# Tuning an antibody against a Streptomyces acyl carrier protein

The starting design is an antibody Fv set against a largely helical face of an acyl carrier protein from Streptomyces. All structures and outcomes here are computed predictions, not laboratory measurements.

Target: MNDTTTTLDRLIAVVEALDPQLADADPDATYQALGLDSLTLTEISMRIESDFEVPVDDTEITEEFSLRSTARLVDDKLAHRTKEQ

Starting design: VH: DVQLQESGPSLVKPSQTLSLTCSVTGDSISNSIWSWIRKFPGNRLEYMGYVRNKGKTYYNPSLKSRISITRDTSKNQYYLDLNSVTTEDTATYYCANVSGRYWGQGTLVTVSA VL: DIVLTQSPATLSVTPGNSVSLSCRASQSIGTSLHWYQQKSHESPRLLIKAASIRESGIPSRFSGSGSGTDFTLSINSVETEDFGMYFCQQVKQLPRTFGGGTKLEIK

Modelled complex:
Amino acid sequence: MNDTTTTLDRLIAVVEALDPQLADADPDATYQALGLDSLTLTEISMRIESDFEVPVDDTEITEEFSLRSTARLVDDKLAHRTKEQ
Amino acid sequence: DVQLQESGPSLVKPSQTLSLTCSVTGDSISNSIWSWIRKFPGNRLEYMGYVRNKGKTYYNPSLKSRISITRDTSKNQYYLDLNSVTTEDTATYYCANVSGRYWGQGTLVTVSA
Amino acid sequence: DIVLTQSPATLSVTPGNSVSLSCRASQSIGTSLHWYQQKSHESPRLLIKAASIRESGIPSRFSGSGSGTDFTLSINSVETEDFGMYFCQQVKQLPRTFGGGTKLEIK
């Protein structure tokens, strides 16, 4: 299993400036349950791309994601980036 | 801790371009999607459009050929240009982030001969 | 465009009483609806996001409900600082659109 706890902690820090309420949320709650709309999901993708330095397409993070599943996506992207270098 | 502040003229003549600035503090404009919204006399609100990373934009089709939203990341500002204004463009103009959590205080722009 | 119809246009209430404000969408928007309060000479204040989720710092007397096309903002025990305009906004699709507003005024 990938260790997503550290990535999750970084992701929470990244989203805190955007929405402190999201940063405090249950990391397993879906973004739909947390009330995020598509443009807010786009903002999360933008901050991930900037902070983690991995490409994130606008459509990759959907309402069905949670902070934890987003952290897994980021871990997968980081692992692929390291392997290709 | 994010703050937005509109600035620009309060009076614009018909057929001219209305130009406004939104100054952002407490966050980089590169990290969010930034909107312009206006409120007409009579309390009708209209979403005008946004600018996001890499300067990509969305414009309300009702304003399509008249509106331009741009940004300057070195000044942490984004801008509204609305061309060919008429008295129907008289409104209070707001800058806001896309989530609706942060708004500027609004600036009234009157279009009058 | 998705049209949001707010009713009533004006609602007069004595402080301490409870009220409900309606917002109806011309097509289903799921729960993609925000509620804003705007007092005179102020900018809009986000109250409720996603139909039912209270924004941080919003008093618990405000609550939202509904999905699809019919949405309600409820204010239990209205306080004097609650008077002003209330707007709904759909965030399901672009352009985002607002309802015409409900004015909450003292009776």
């Amino acid at each position: 299993m990938n260790d997503t706890t550290t990535t999750l902690d970084r992701l929470i820090a990244v989203v805190e400036a955007l929405d402190p309420q999201l940063a405090d949320a249950d990391p397993d709650a879906t973004y739909q349950a947390l009330g995020l709309d598509s443009l807010t999901l786009t903002e999360i993708s933008m901050r991930i791309e900037s902070d983690f330095e991995v490409p994130v397409d606008d459509t990759e993070i959907t309402e069905e994601f949670s902070l934890r599943s987003t952290a897994r996506l980021v871990d997968d992207k980081l692992a692929h980036r390291t392997k290709e270098q | 801790d994010v703050q937005l502040q509109e600035s620009g003229p309060s009076l614009v003549k018909p057929s001219q371009t209305l130009s406004l600035t939104c100054s952002v503090t407490g966050d980089s404009i590169s990290n969010s999607i930034w909107s312009w919204i206006r409120k007409f006399p009579g309390n009708r609100l209209e979403y005008m459009g946004y600018v996001r990373n890499k300067g990509k934009t969305y414009y309300n089709p009702s304003l399509k050929s008249r509106i331009s939203i741009t940004r300057d990341t070195s000044k942490n500002q984004y801008y509204l240009d609305l061309n060919s204004v008429t008295t129907e463009d008289t409104a209070t103009y707001y800058c806001a982030n896309v989530s609706g959590r942060y708004w500027g205080q609004g600036t009234l722009v009157t279009v009058s001969a | 465009d998705i049209v949001l119809t707010q009713s009533p246009a004006t609602l007069s209430v004595t402080p301490g009483n409870s009220v409900s404000l309606s917002c109806r969408a011309s097509q289903s928007i799921g729960t993609s609806l925000h509620w804003y309060q705007q007092k005179s000479h102020e900018s809009p204040r986000l109250l409720i996001k996603a139909a039912s989720i209270r924004e941080s710092g919003i008093p618990s007397r405000f609550s939202g409900s509904g999905s699809g096309t019919d949405f309600t903002l409820s204010i239990n025990s209205v306080e004097t600082e609650d008077f002003g305009m209330y707007f709904c906004q759909q965030v399901k699709q672009l352009p985002r659109t607002f309802g015409g507003g409900t004015k909450l005024e003292i009776k």

Numbering runs sequentially along each chain. Heavy-chain I33 rests on the target helix bearing T42, E43 and M46. Salt bridges join heavy-chain D27 and R52 to target R47 and D58, and light-chain K49 and R96 to target D19 and D37. Each candidate is compared with the parent, the best design so far.

## 1. Heavy-chain N31S and S32G, light-chain E55H

In CDR-H1, N31 lies against target R47, and S32 hydrogen-bonds to target E43 and R47. E55, in CDR-L2, grazes target Q21. Do these substitutions improve the fit?

Yes, predicted binding improves, and this becomes the parent. S31 keeps the backbone hydrogen bond to R47, G32 gives up serine's bonds, and H55 still only grazes Q21. These contacts do not explain the gain, and no single substitution can take credit.

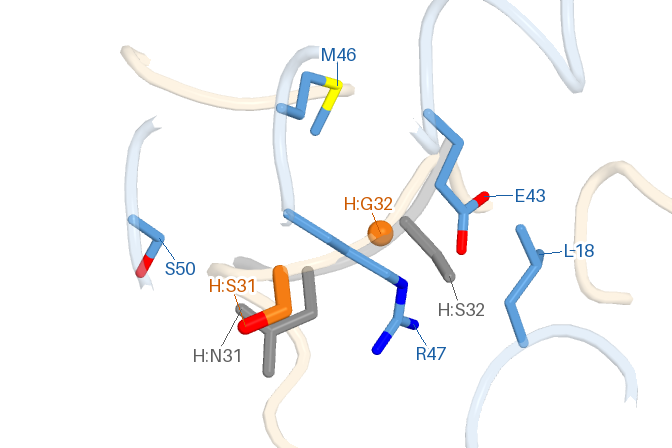
Heavy-chain N31S and S32G near target E43, M46 and R47, with old side chains gray, new ones orange and target residues blue. Dashes in these pictures mark polar contacts in a single prediction; the description keeps to bonds found in a majority of the models.

## 2. Light-chain I53L

I53, in CDR-L2, packs against target L34. Is it fair to say that I53L outperforms the parent?

No, the two are predicted to be on par, so the parent stays. Leucine also reaches L34, suggesting that either hydrophobic shape serves.

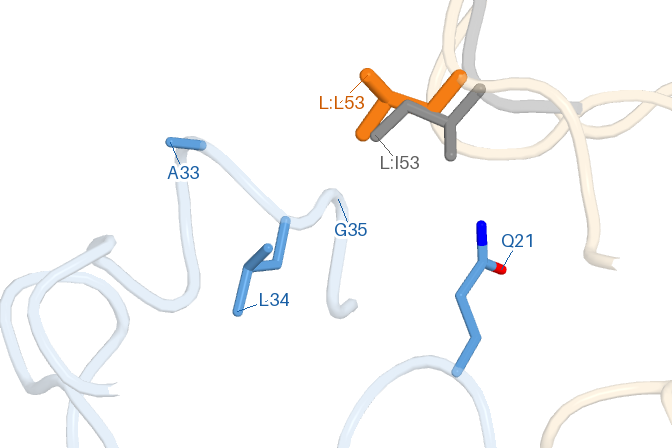
Light-chain I53L beside target A33, L34 and G35.

## 3. Heavy-chain R101Y

R101, in CDR-H3, leans on target P20. After R101Y, how well does the antibody bind?

Better, by prediction, and the substitution is kept. Tyrosine holds the P20 contact, while light-chain H55 gains a hydrogen bond to target Q21. Aromatic rings often stack well on proline, which may explain the gain.

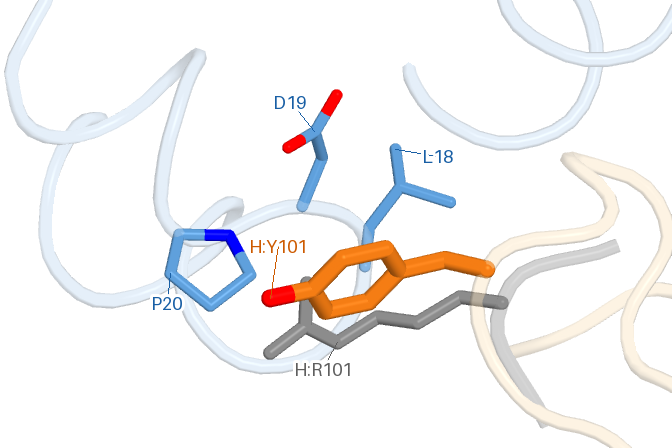
Heavy-chain R101Y beside target D19 and P20.

## 4. Light-chain R96K

R96, in CDR-L3, forms a salt bridge with target D37 and touches target L39. Might R96K be bad news for binding?

Yes, predicted binding weakens, and the parent stays. Lysine loses the bridge, and light-chain H34 loses its hydrogen bond to D37. Charge alone seems insufficient without arginine's reach and broad tip.

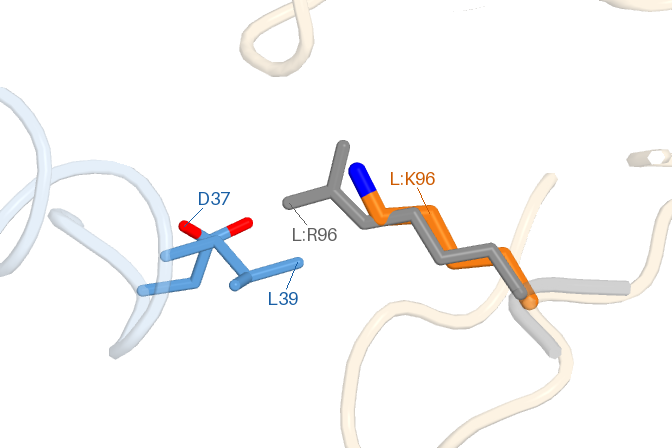
Light-chain R96K near target D37 and L39.

## 5. Heavy-chain S31D, light-chain K49R and S56H

S31 contacts target R47. Framework K49 pairs with target D19 and bonds to target Q21, which S56 also contacts. Does this set improve complementarity?

No, modelled binding worsens, and the set is dropped. D31 adds a hydrogen bond to target S50. R49 keeps D19 but trades Q21 for the target's L34 backbone, and H56 stops packing on Q21. A looser hold on Q21 may be the cost.

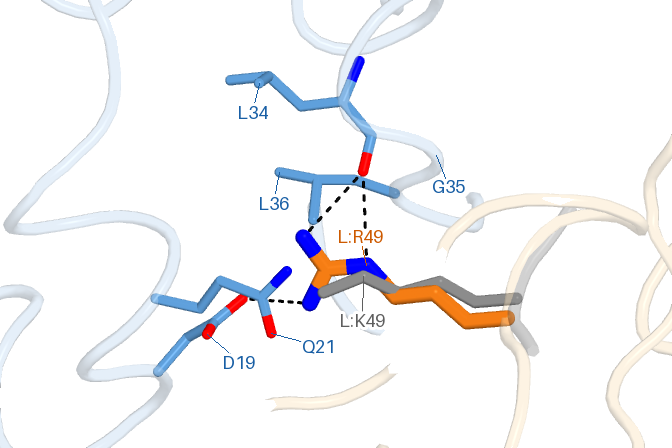
Light-chain K49R among target D19, Q21 and L34.

## 6. Heavy-chain S99R

S99, in CDR-H3, only brushes target L18 and T40. Does S99R outperform the parent?

No, predicted performance is level, and serine stays. Arginine bonds to the L18 backbone and bridges to target E43, but comes close to the positive target R47. That repulsion, with contacts lost elsewhere, may cancel the gains.

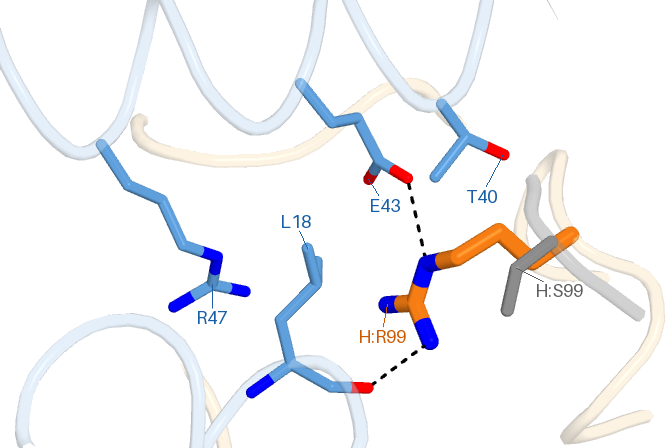
Heavy-chain S99R among target L18, T40, E43 and R47.

## 7. Heavy-chain S31D and Y102V, light-chain R54M

S31 bonds through its backbone to target R47, as R54 does to target Q21. Y102, in CDR-H3, skims target A17, L18 and P20. How well does this candidate bind?

Far less well, by prediction, so it is discarded. D31 reaches target S50 but loses the R47 backbone bond, V102 makes no lasting contact, and M54 keeps its bond. The blame cannot be apportioned, although both candidates with D31 fall behind.

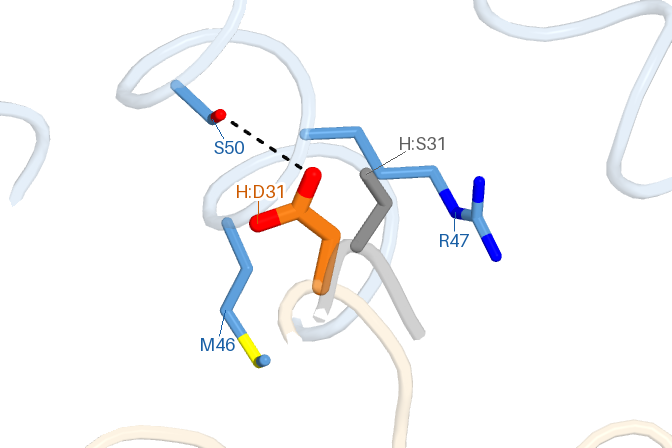
Heavy-chain S31D near target R47 and S50.

## 8. Heavy-chain D27S, G32N and Y102K

D27, in CDR-H1, pairs with target R47 and touches target A17. G32 and Y102 make only glancing contact. Are these substitutions bad news?

Yes, predicted binding falls sharply, and the parent stays. N32 contacts target E43 and R47, but S27 loses the salt bridge and K102 has no stable partner. Removing R47's countercharge is a plausible cause, though not isolated here.

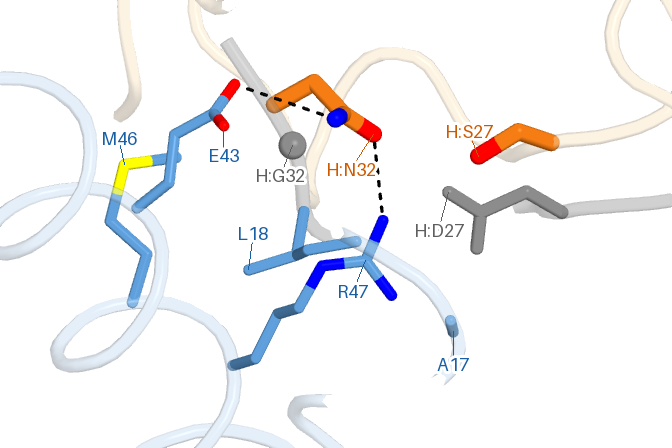
Heavy-chain G32N and D27S near target A17, E43 and R47.

## 9. Heavy-chain S99N

S99 still sits loosely by target L18 and T40. Does S99N improve the fit?

No, computed binding is about the same, and serine remains. Asparagine bonds to the L18 backbone while light-chain contacts with target Q21 slip. As with arginine, a local gain seems offset elsewhere.

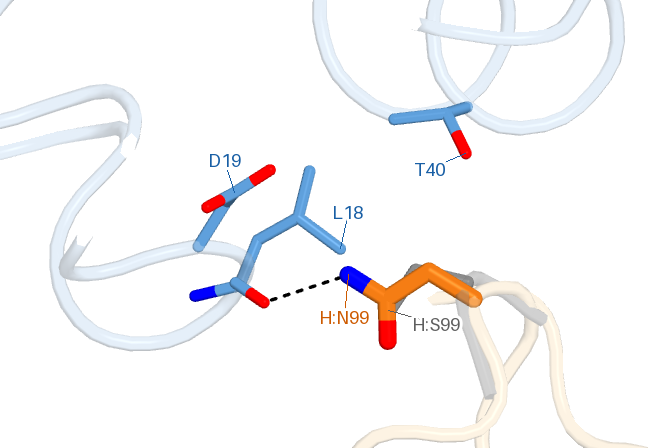
Heavy-chain S99N near target L18 and T40.

## 10. Heavy-chain R52K

R52, in CDR-H2, lies on target M46 and bridges to target D58. Can we say that R52K beats the parent?

No, it is predicted to underperform, so arginine stays. Lysine retains M46 but misses D58, probably because it is shorter.

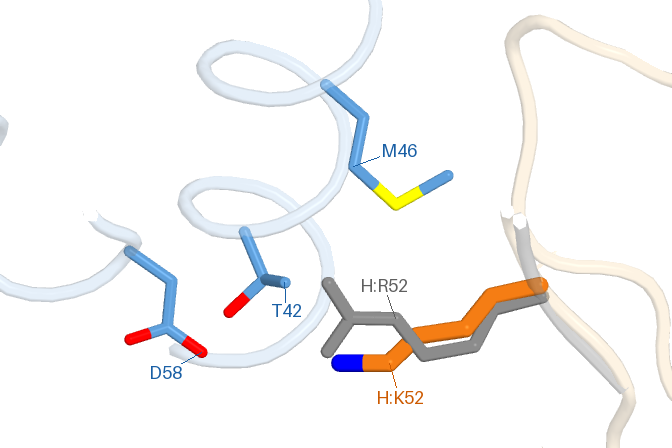
Heavy-chain R52K near target M46 and D58.

## 11. Light-chain H55A

H55 hydrogen-bonds to target Q21. After H55A, how well does the antibody bind?

Better than before, by prediction, making this the new parent. Alanine makes no steady contact, but heavy-chain N97 and S99 now bond to the target's L18 backbone. Removing bulk may let CDR-H3 settle, outweighing bonds lost to target Q21 and R47.

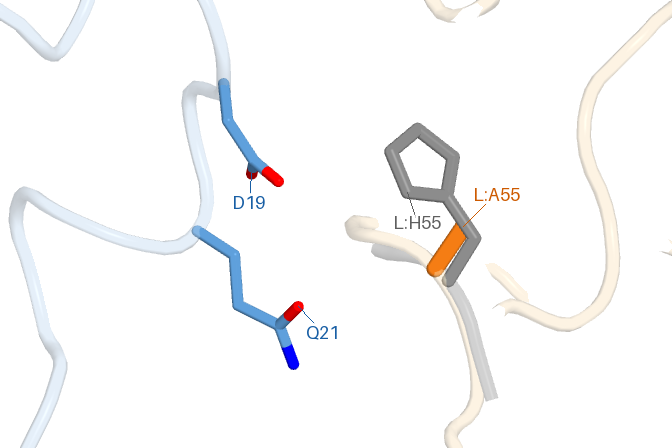
Light-chain H55A near target D19 and Q21.

## 12. Heavy-chain S31N and Y101R, light-chain A55V

S31 rests on target R47, Y101 now engages target D19 as well as P20, and A55 stands clear. Would these substitutions be bad news?

Yes, modelled binding declines, and they are dropped. N31 bonds to target R47 and S50, and V55 grazes target Q21, but R101 keeps only P20. CDR-H3 also releases target L18, so a less settled loop may be responsible.

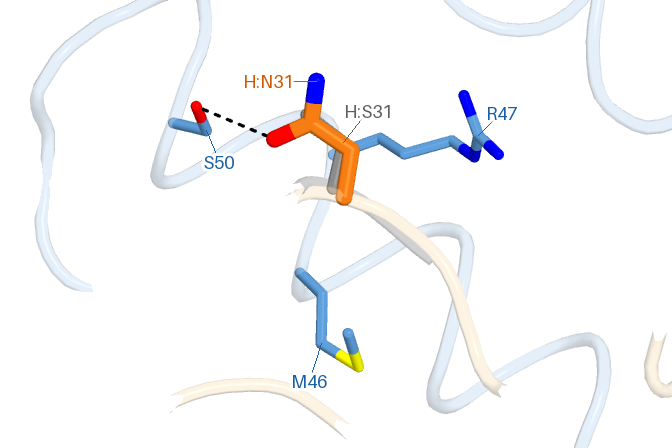
Heavy-chain S31N near target R47 and S50.

## 13. Heavy-chain D27S, I33V and S99N

D27 pairs with target R47, I33 covers target T42, E43 and M46, and S99 holds target L18. Does this combination improve complementarity?

No, predicted binding is far worse, and the parent stays. The R47 salt bridge goes, V33 touches only E43, and N99 keeps the L18 backbone bond without the packing. Since S99N alone was neutral in an earlier parent, the lost charge and thinner helix packing are likelier causes.

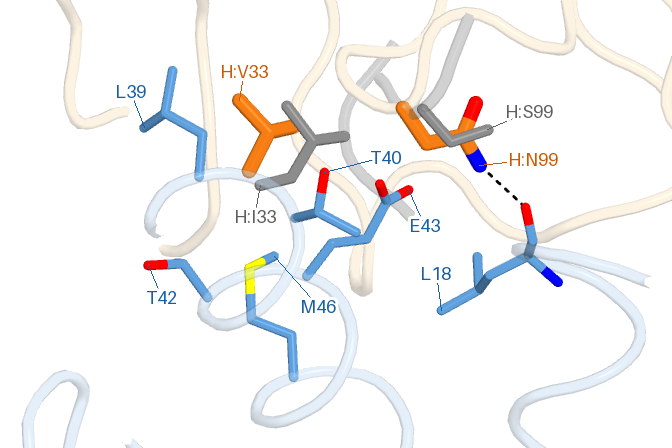
Heavy-chain I33V and S99N near target L18, T42, E43 and M46.

## 14. Light-chain K49Y

K49 bridges to target D19 and hydrogen-bonds to target Q21 and the L34 backbone. Does K49Y outperform the parent?

No, it is predicted to do far worse, and lysine stays. Tyrosine merely skims these partners, and heavy-chain Y101 loses D19 too. This polar site appears to need a flexible, positive hydrogen-bond donor.

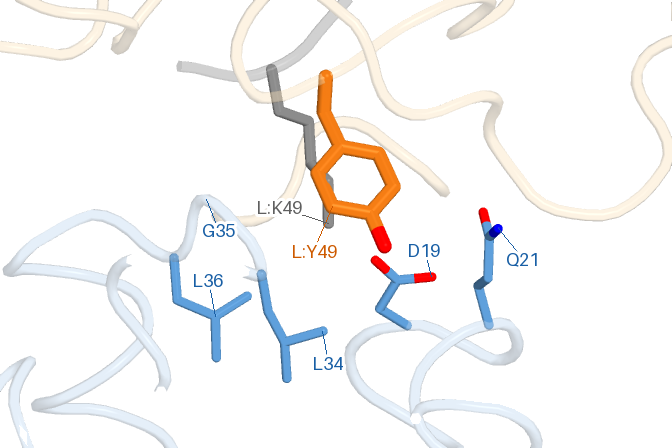
Light-chain K49Y among target D19, Q21 and L34.

## 15. Heavy-chain Y101R

Y101 hydrogen-bonds to target D19 and packs on D19 and P20. After Y101R alone, how well does the antibody bind?

Less well, by prediction, so tyrosine stays. Arginine touches P20 but forms no bridge to D19, and CDR-H3 again releases target L18. The ring probably helps seat the loop, and its loss could alone account for candidate 12.

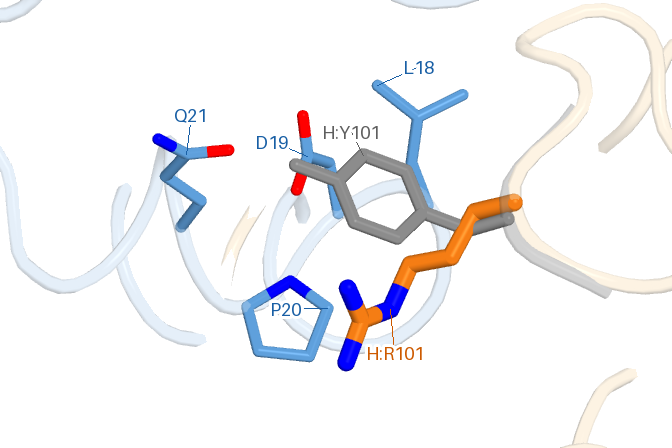
Heavy-chain Y101R near target L18, D19 and P20.

## What this target wants

The best design is candidate 11, carrying heavy-chain N31S, S32G and R101Y with light-chain E55A. It is predicted to bind far better than the start, with a confidently modelled interface.

Final design: VH: DVQLQESGPSLVKPSQTLSLTCSVTGDSISSGIWSWIRKFPGNRLEYMGYVRNKGKTYYNPSLKSRISITRDTSKNQYYLDLNSVTTEDTATYYCANVSGYYWGQGTLVTVSA VL: DIVLTQSPATLSVTPGNSVSLSCRASQSIGTSLHWYQQKSHESPRLLIKAASIRASGIPSRFSGSGSGTDFTLSINSVETEDFGMYFCQQVKQLPRTFGGGTKLEIK

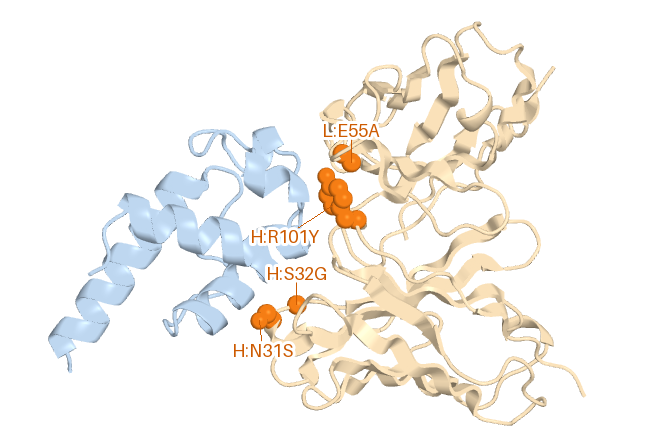
The final complex, with the target pale blue, the binder pale orange and side chains changed from the start as orange spheres.

The predictions favor specific partners for the target's charges: light-chain K49 for D19, light-chain R96 for D37, heavy-chain R52 for D58 and, on evidence from combined substitutions only, heavy-chain D27 for R47. They also favor tyrosine at heavy-chain 101 over target D19 and P20, and alanine at light-chain 55, which seems to let CDR-H3 reach the target's L18 backbone. Heavy-chain I33 appears to suit the target's T42 to M46 stretch, while isoleucine or leucine serves at light-chain 53 against target L34.

The predictions argue against replacing either bridging arginine with lysine, putting tyrosine at light-chain 49, or enlarging heavy-chain S99 just to add contacts.